An antibody Fv against a Microgenomates plasmid stabilization system protein

A surface that mixes hydrophobic side chains with lysines and carboxylates poses a chemical problem: a binder must cover nonpolar groups without burying charges that have no partner. The site studied here is such a surface, largely helical, on a plasmid stabilization system protein from the Microgenomates group. All structures and outcomes are computed, not measured.

Target sequence, possibly a single domain: MDIELSSNFLKKAKRLSKEEKVLLSDRIEIFRDNVNDSRLKIHPLTGKLKGLLSFSLNYSKRVTFVYLEKEKVLFIDVGSHDQVYK

Starting Fv: VH: QVQLQESGPGLVKPSETLSLTCTVSGFSITLQIWHWVRQAPGKGLEWLGVIITQLETEYNTPFTSRLTISVDTSKNQFSLKLSSVTAADTAVYYCARQGSYAFDHWGQGTLVTVSS VL: EIVLTQSPDFQSVTPKEKVTITCRASQSVSSSLHWYQQKPDQSPKLLIKHATTLESGIPSRFSGSGSGTDFTLTINSLEAEDAATYYCQQSYSDPWTFGQGTKLEIK

Co-folded model of the target and the binder:
């Protein structure tokens, strides 16, 4: 799985806590190894964000992404439900 | 499949800067967690610092004024610079990857001797 | 800084025997305690993560137990290749620290 990072994703990821940055690294390793891993809790988004997917960072925060190709994704945003689903 | 390899000069003069590079293969360093650890001859392991690529760096307290850890994502490499070295900095230097909890991948180590 | 104190510093052991190594933390590290093996002239190798979880590819004769401040690494039937120095390491609080090491030699 090839992962590209948007500038918005990087801006938001830099503001995560130390614990959340470590957890992001763990989730990305899982994501690259097996995108179907149940720990990711991947689901499509609706409404204004229709066409995007998200995976779980922790209980309160998610990463939003989109497939660019079959084996290539773009990470778009990271944050709480209110921040990423807006 | 993930492999880490340290490289750099094995001999450094006192007061100069120790500079090492860790080349990572089989795995992207982007948004991953990379450490430097050293071991003086016949001594135990000492944690030096960490970089979460593109996000954050942190150094062990005794090294905060002398240590820099940086990354070159285009070469899939991260590096260590330790300034103003003395004989006490003679050690085997390891780069390591942090998995979920612990250092699950280590480089083979490189001996750096600080001597006139 | 959390100090990890291992016991014993050194042990000479006979193959097939059970060996226990302890690690005591100066304050609670919960389950964020890991064990490494280092053979002469080699880099450290992860054995046990998160107090009790055996790393993939490590023989089942290795096990870990404990939480909080008191942790144990157990080798249930020592093999000759287990002659090494063993380190505990905590990842609970910055800075991350290692125990002083326990050297095992074969009689």
């Amino acid at each position: 799985m090839d992962i590209e990072l948007s500038s918005n994703f990087l801006k938001k990821a830099k503001r995560l806590s130390k614990e959340e940055k470590v957890l992001l690294s763990d989730r990305i390793e899982i994501f690259r190894d097996n995108v179907n891993d149940s720990r990711l809790k991947i689901h499509p988004l609706t409404g204004k964000l229709k066409g995007l997917l998200s995976f779980s960072l922790n209980y309160s925060k998610r990463v939003t992404f989109v497939y660019l190709e079959k084996e290539k994704v773009l990470f778009i945003d990271v944050g709480s439900h209110d921040q990423v689903y807006k | 499949q993930v492999q880490l390899q340290e490289s750099g000069p094995g001999l450094v003069k006192p007061s100069e800067t120790l500079s090492l590079t860790c080349t990572v293969s089989g795995f992207s360093i982007t948004l991953q967690i990379w450490h430097w650890v050293r071991q003086a001859p016949g001594k135990g392991l000492e944690w030096l610092g960490v970089i979460i690529t593109q996000l954050e760096t942190e150094y062990n307290t005794p090294f905060t004024s002398r240590l820099t850890i940086s990354v070159d994502t285009s070469k899939n490499q991260f590096s260590l610079k330790l300034s103003s070295v003395t004989a006490a900095d003679t050690a085997v230097y390891y780069c390591a990857r942090q998995g979920s909890y612990a250092f699950d991948h280590w480089g083979q180590g490189t001996l750096v001797t600080v001597s006139s | 800084e959390i100090v990890l104190t291992q016991s014993p510093d050194f042990q000479s052991v006979t193959p097939k025997e059970k060996v226990t190594i302890t690690c005591r933390a100066s304050q609670s590290v919960s389950s964020s305690l890991h064990w490494y093996q280092q053979k002469p002239d080699q880099s450290p190798k992860l054995l046990i993560k998160h107090a009790t979880t055996l790393e993939s590819g490590i023989p089942s004769r290795f096990s870990g137990s404990g939480s909080g401040t008191d942790f144990t690494l157990t080798i249930n039937s020592l093999e000759a290749e287990d002659a090494a120095t063993y380190y505990c390491q905590q990842s609970y609080s910055d800075p991350w620290t290692f125990g002083q090491g326990t050297k095992l030699e074969i009689k």

Binder residues are marked HC (heavy chain) or LC (light chain), and unmarked residues belong to the target. Numbering is sequential along each chain and follows no antibody scheme. Each candidate is made from, and compared with, the best design so far, called the reference.

The first candidate is HC Q32R/Q54N. HC Q32, in CDR-H1, hydrogen bonds to the side chain and backbone of S25, while HC Q54, in CDR-H2, grazes L5, L10 and K14. Predicted binding is weaker. No reliable complex emerges, and the effects of the two mutations cannot be separated.

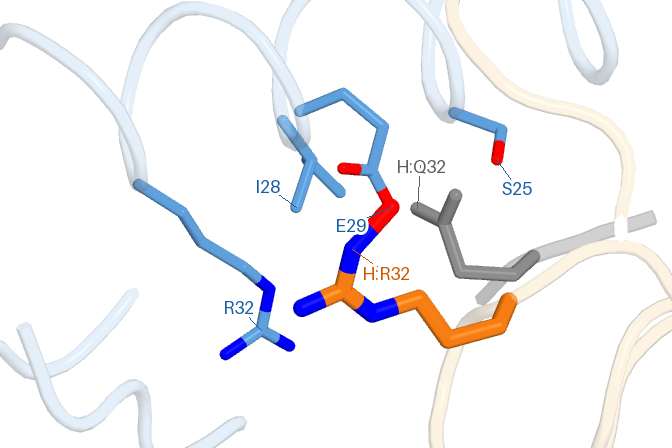
HC Q32R near S25, I28, E29 and R32, with the old side chain gray, the new one orange and target residues blue. Throughout, dashed lines are the polar contacts of just the one model drawn; some don't hold up in repeat predictions, and the text doesn't count them.

HC Q32R alone replaces the same hydrogen-bonding partner of S25. The candidate ranks lower, with an uncertain binding mode. Arginine may be too long for this spot, or its charge may sit poorly near R32.

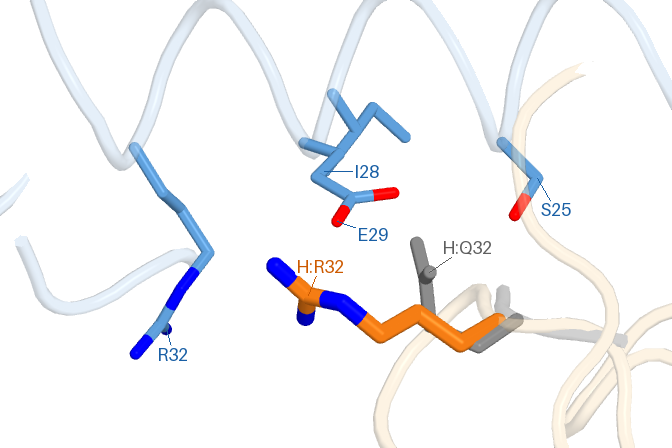
HC Q32R with S25, I28, E29 and R32.

HC Q54P replaces the glutamine that skims L5, L10 and K14. Predicted binding is stronger, and this candidate becomes the reference. Proline rests against L5 and L10, and HC L31 gains contact with F75. The compact nonpolar ring probably suits the two leucines better than an amide does, and it may also stiffen the loop.

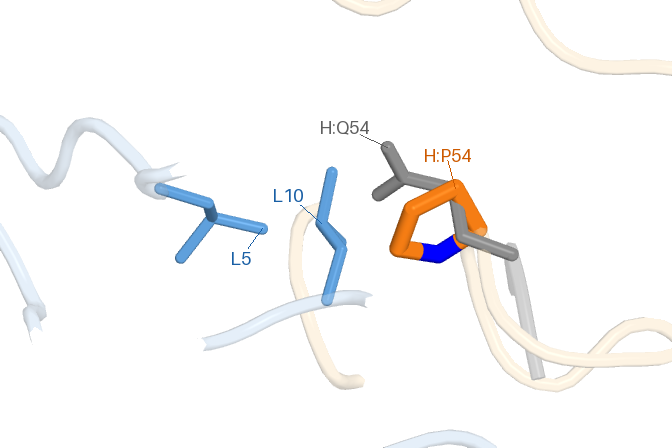
HC Q54P beside L5 and L10.

HC L31T/L55I changes two leucines. HC L31, in CDR-H1, sits among L5, F9, L24, I28 and F75, and HC L55, in CDR-H2, lies against A13, K14 and K21. The calculation strongly disfavors the pair and gives no dependable structure. A small polar threonine plausibly fills the hydrophobic patch poorly, although the different branching of isoleucine could contribute.

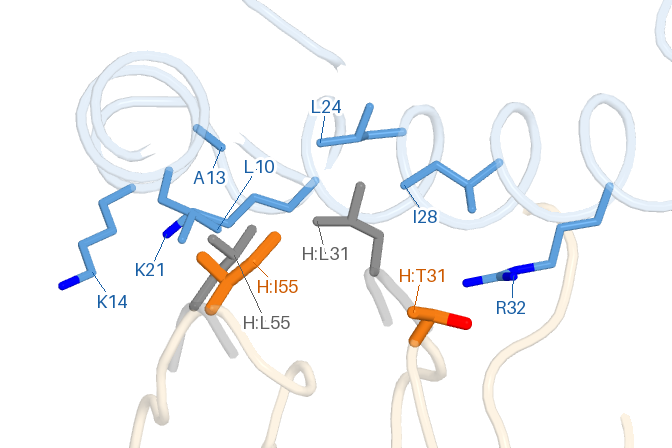
HC L31T/L55I with L10, A13, K14, K21, L24, I28 and R32.

HC T30Y alters a CDR-H1 threonine that contacts L5 and hydrogen bonds to R32 through its backbone. This candidate is expected to be a much weaker binder. Its placement is unresolved, so crowding by the large aromatic ring is only a possible explanation.

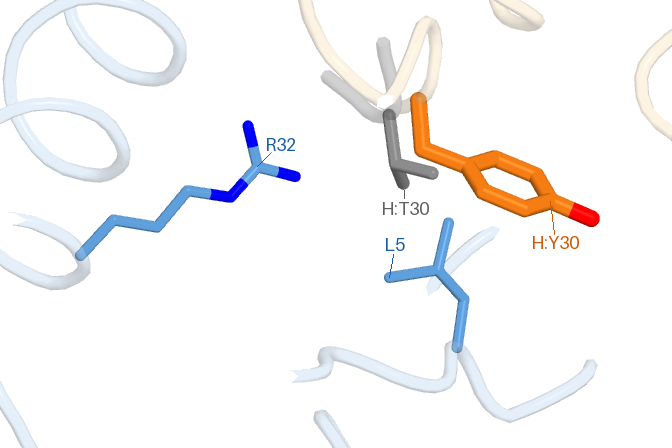
HC T30Y near L5 and R32.

The next candidate is HC T53V/LC D94E. HC T53, in CDR-H2, has no persistent target contact, whereas LC D94, in CDR-L3, forms a salt bridge with K18. The pair ranks higher, and both mutations enter the reference. Valine stays off the target, glutamate keeps the bridge, and HC E56 gains its own bridge to K18. The longer acid may let that lysine reach more carboxylates, or valine may adjust CDR-H2, but neither effect is isolated.

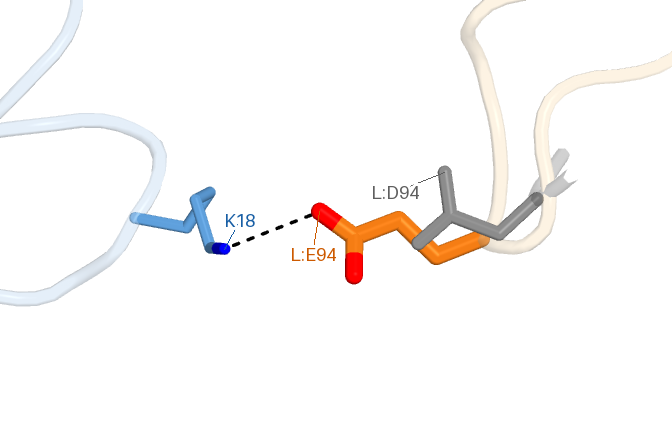
LC D94E beside K18.

HC Q98S shortens a CDR-H3 residue that brushes V22. Predicted binding is much stronger, and the mutation is carried forward. Serine itself only skims S25, but HC S100 adds a backbone hydrogen bond to D26 and HC Y101 settles against V22. The benefit therefore seems indirect, with the smaller side chain perhaps letting the loop seat more closely on the helix.

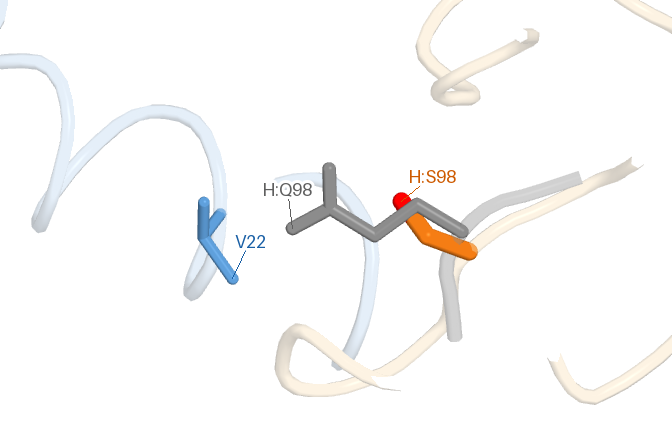
HC Q98S near V22.

HC P54W/G99H enlarges both the proline lying on L5 and L10 and a CDR-H3 glycine at the edge of D26. The candidate ranks far lower. Histidine contacts D26 and hydrogen bonds to it and to E29, and HC Q32 gains packing with S25, but tryptophan only grazes L5, L10 and K14. Packing is lost between HC T30 and L5, HC L31 and F75, and HC E56 and K21. The added bulk apparently disturbs the fit more than the new bonds can repay.

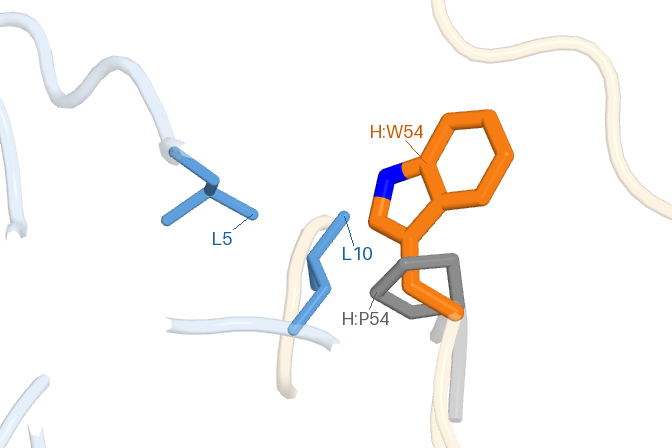
HC P54W with L5 and L10.

HC Q32E/P54Q places an acid where glutamine hydrogen bonds to the S25 backbone, and restores the starting residue beside L5 and L10. Predicted binding is much weaker. HC E32 touches S25 without that bond, and HC Q54 makes only glancing contacts. Both losses may matter, since a carboxylate cannot donate a hydrogen bond as an amide does, and glutamine is a poor partner for leucines.

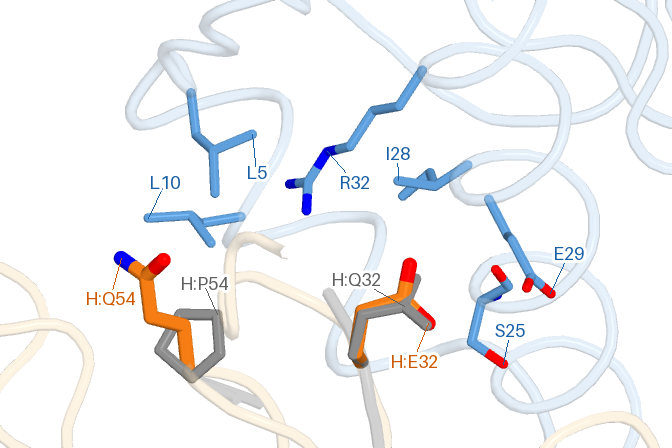
HC Q32E/P54Q with L5, L10, S25, I28, E29 and R32.

HC S28D/E58D changes a CDR-H1 serine that lightly touches R32 and a CDR-H2 glutamate that bridges to K18. The ranking is essentially unchanged, and the reference stays. HC D28 lies against R32 without a salt bridge, HC D58 keeps the bridge to K18, and HC E56 gains packing with that lysine. Preserved charge pairing may explain the even result.

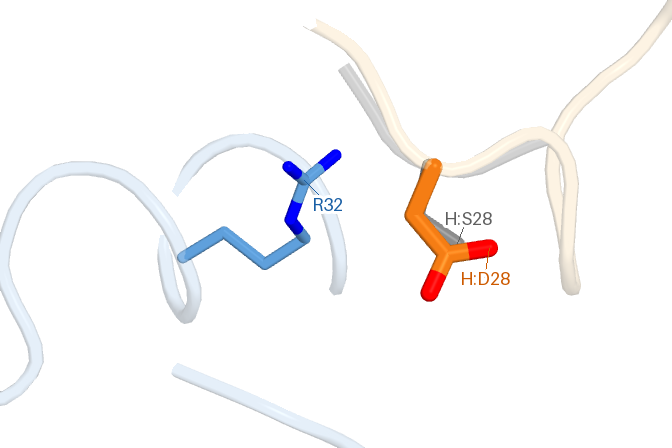
HC S28D beside R32.

HC I52H/Y101A replaces the CDR-H2 isoleucine resting on K21 and the CDR-H3 tyrosine resting on V22. The calculation shows no clear preference, so neither mutation is kept. Histidine maintains contact with K21, while alanine hardly reaches V22. HC T30 also loses its contact with L5, and HC L55 its contact with K21. The contacts do not explain why these losses cost so little.

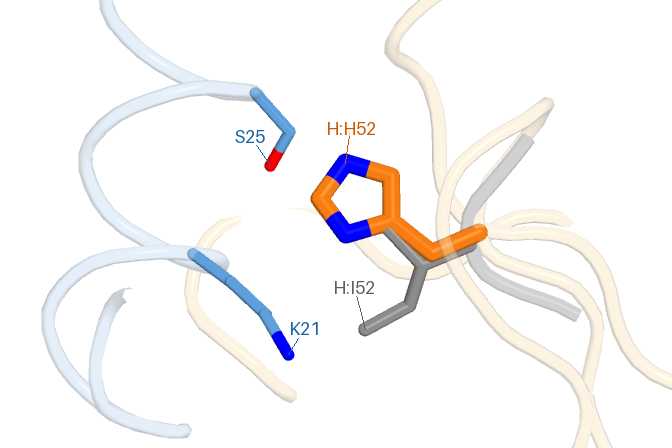
HC I52H near K21 and S25.

HC I52V/E58Y trims the same isoleucine at K21 and exchanges an acid paired with K18 for an aromatic residue. A much weaker binder is expected. Valine scarcely reaches K21, tyrosine finds no stable contact, and HC E56 also loses its bridge to K18. Losing two salt bridges is a likely cause, although reduced packing may add to it.

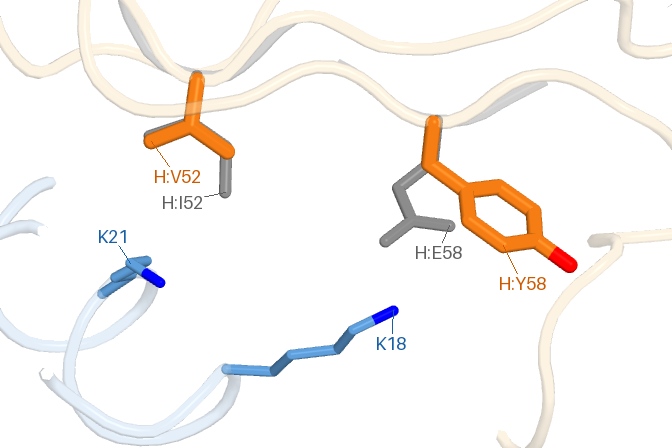
HC I52V/E58Y with K18 and K21.

HC P54S removes the ring that sits against L5 and L10. The mutation is strongly disfavored by the calculation. Serine only brushes L10 and K14, and packing disappears between HC L31 and F75 and between HC E56 and K21. This single change suggests that small size is not enough, and that proline contributes nonpolar surface, loop shape or both.

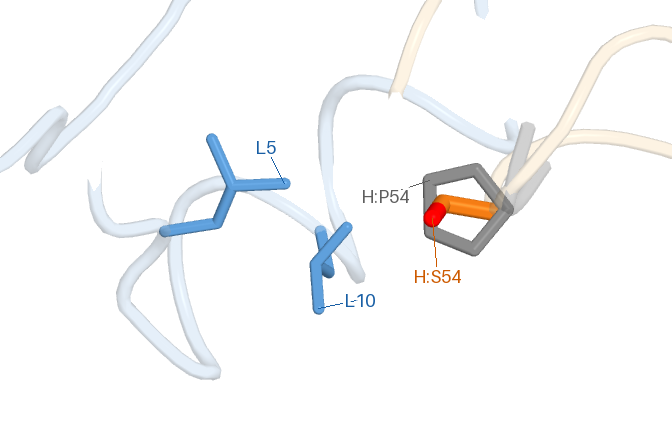
HC P54S beside L5 and L10.

HC F103L changes a CDR-H3 residue with no lasting target contact. Predicted binding is about the same, and the reference is retained. Leucine likewise stays clear of the target and presumably fills a similar hydrophobic role within the Fv.

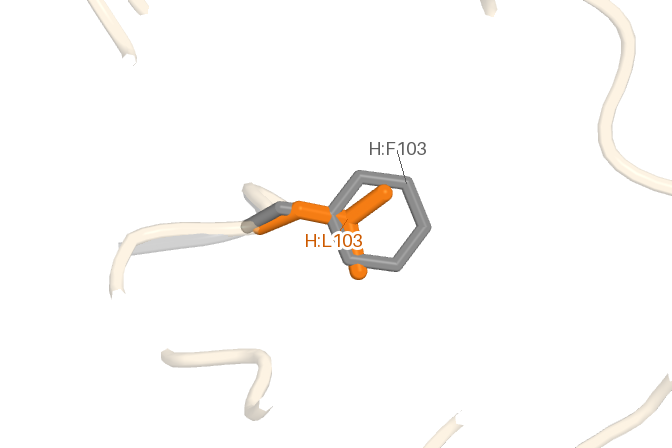
HC F103L, with no target residue close enough to draw.

HC L31D/Y101R puts charges in place of the leucine contacting L5, F9, I28 and F75 and the tyrosine contacting V22. The candidate ranks far below the reference and cannot be placed reliably on the target. Burying aspartate among nonpolar residues would be costly, though arginine may share responsibility.

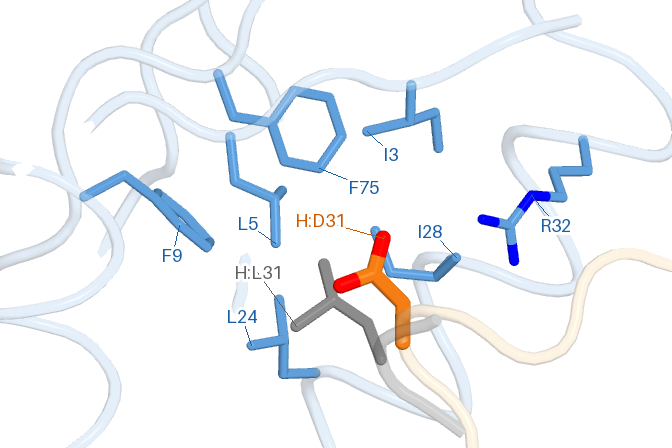
HC L31D, laid onto the earlier design's pose, with I3, L5, F9, L24, I28, R32 and F75.

HC E58D alone shortens one of the acids bridging to K18. It ranks level with the reference and is not adopted. The bridge persists, while the packing of HC E56 shifts from K21 to K18. Charge appears to matter more than length at this position.

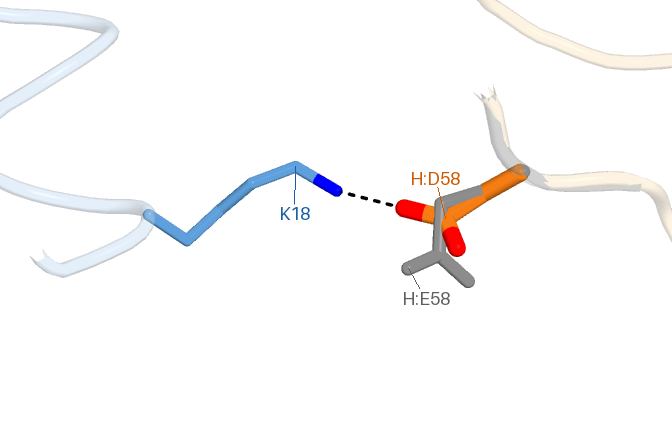
HC E58D beside K18.

HC S28Y/L31G enlarges the serine near R32 and removes the side chain that meets L5, F9, I28 and F75. Predicted binding is far weaker, with no well-defined complex. Glycine would leave the hydrophobic patch uncovered, but interference from tyrosine cannot be excluded.

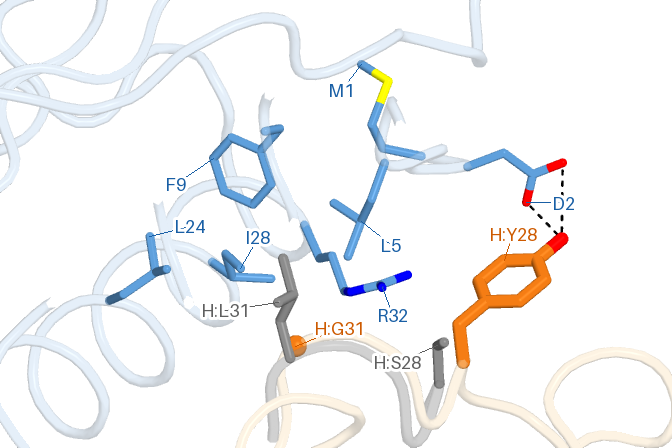
HC S28Y/L31G with M1, D2, L5, F9, L24, I28 and R32.

HC E56Y replaces the CDR-H2 glutamate that bridges to both K18 and K21 and lies along the latter. The calculation heavily disfavors it. Tyrosine touches both lysines but cannot form salt bridges, and HC P54 loses contact with L5, although HC S28 gains a backbone hydrogen bond to R32. Aromatic contact appears to be a poor substitute for charge pairing here.

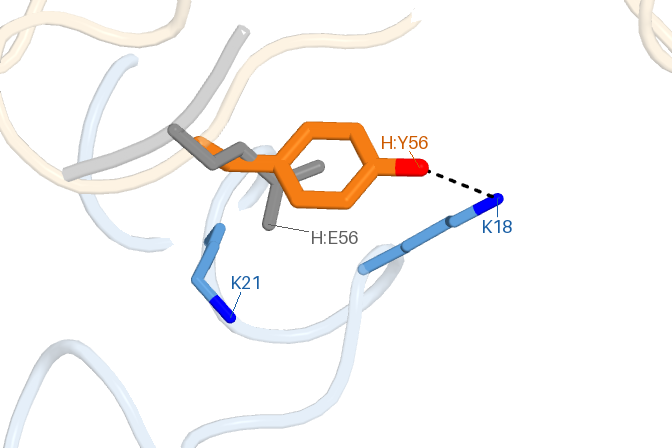
HC E56Y with K18 and K21.

The best design overall carries HC T53V/Q54P/Q98S and LC D94E. It ranks far higher than the starting Fv, and its interface is predicted with confidence.

Final Fv: VH: QVQLQESGPGLVKPSETLSLTCTVSGFSITLQIWHWVRQAPGKGLEWLGVIIVPLETEYNTPFTSRLTISVDTSKNQFSLKLSSVTAADTAVYYCARSGSYAFDHWGQGTLVTVSS VL: EIVLTQSPDFQSVTPKEKVTITCRASQSVSSSLHWYQQKPDQSPKLLIKHATTLESGIPSRFSGSGSGTDFTLTINSLEAEDAATYYCQQSYSEPWTFGQGTKLEIK

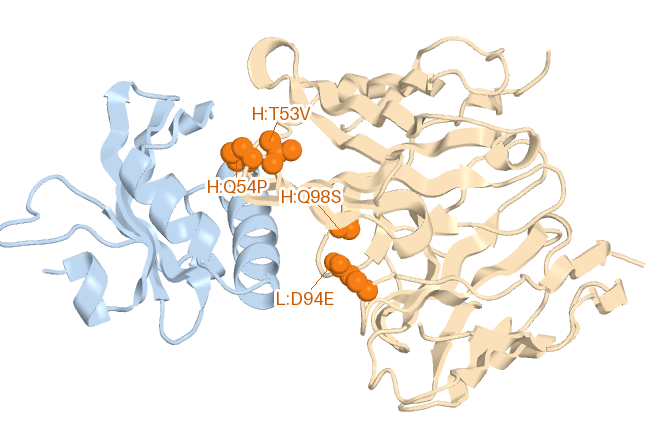
The final complex, with the target pale blue, the binder pale orange and side chains that differ from the start as orange spheres.

The predictions favor nonpolar residues of moderate size on the target's hydrophobic patch: HC L31 against L5, F9, I28 and F75, and HC P54 against L5 and L10. Single mutations support the proline, whereas the case for the leucine rests on its contacts and on paired mutations. Around K18 and K21, they favor carboxylates at HC 56, HC 58 and LC 94, with either acid serving at HC 58. Along the helix, they favor glutamine at HC 32 for the S25 backbone and a small serine at HC 98, while HC S100 bonds to D26 and HC R97, never varied, pairs with E29.

They argue against arginine at HC 32, tyrosine at HC 30 and aromatic replacements for the CDR-H2 acids. Candidates with small or polar residues at HC 31, or polar or bulky ones at HC 54, also rank far lower.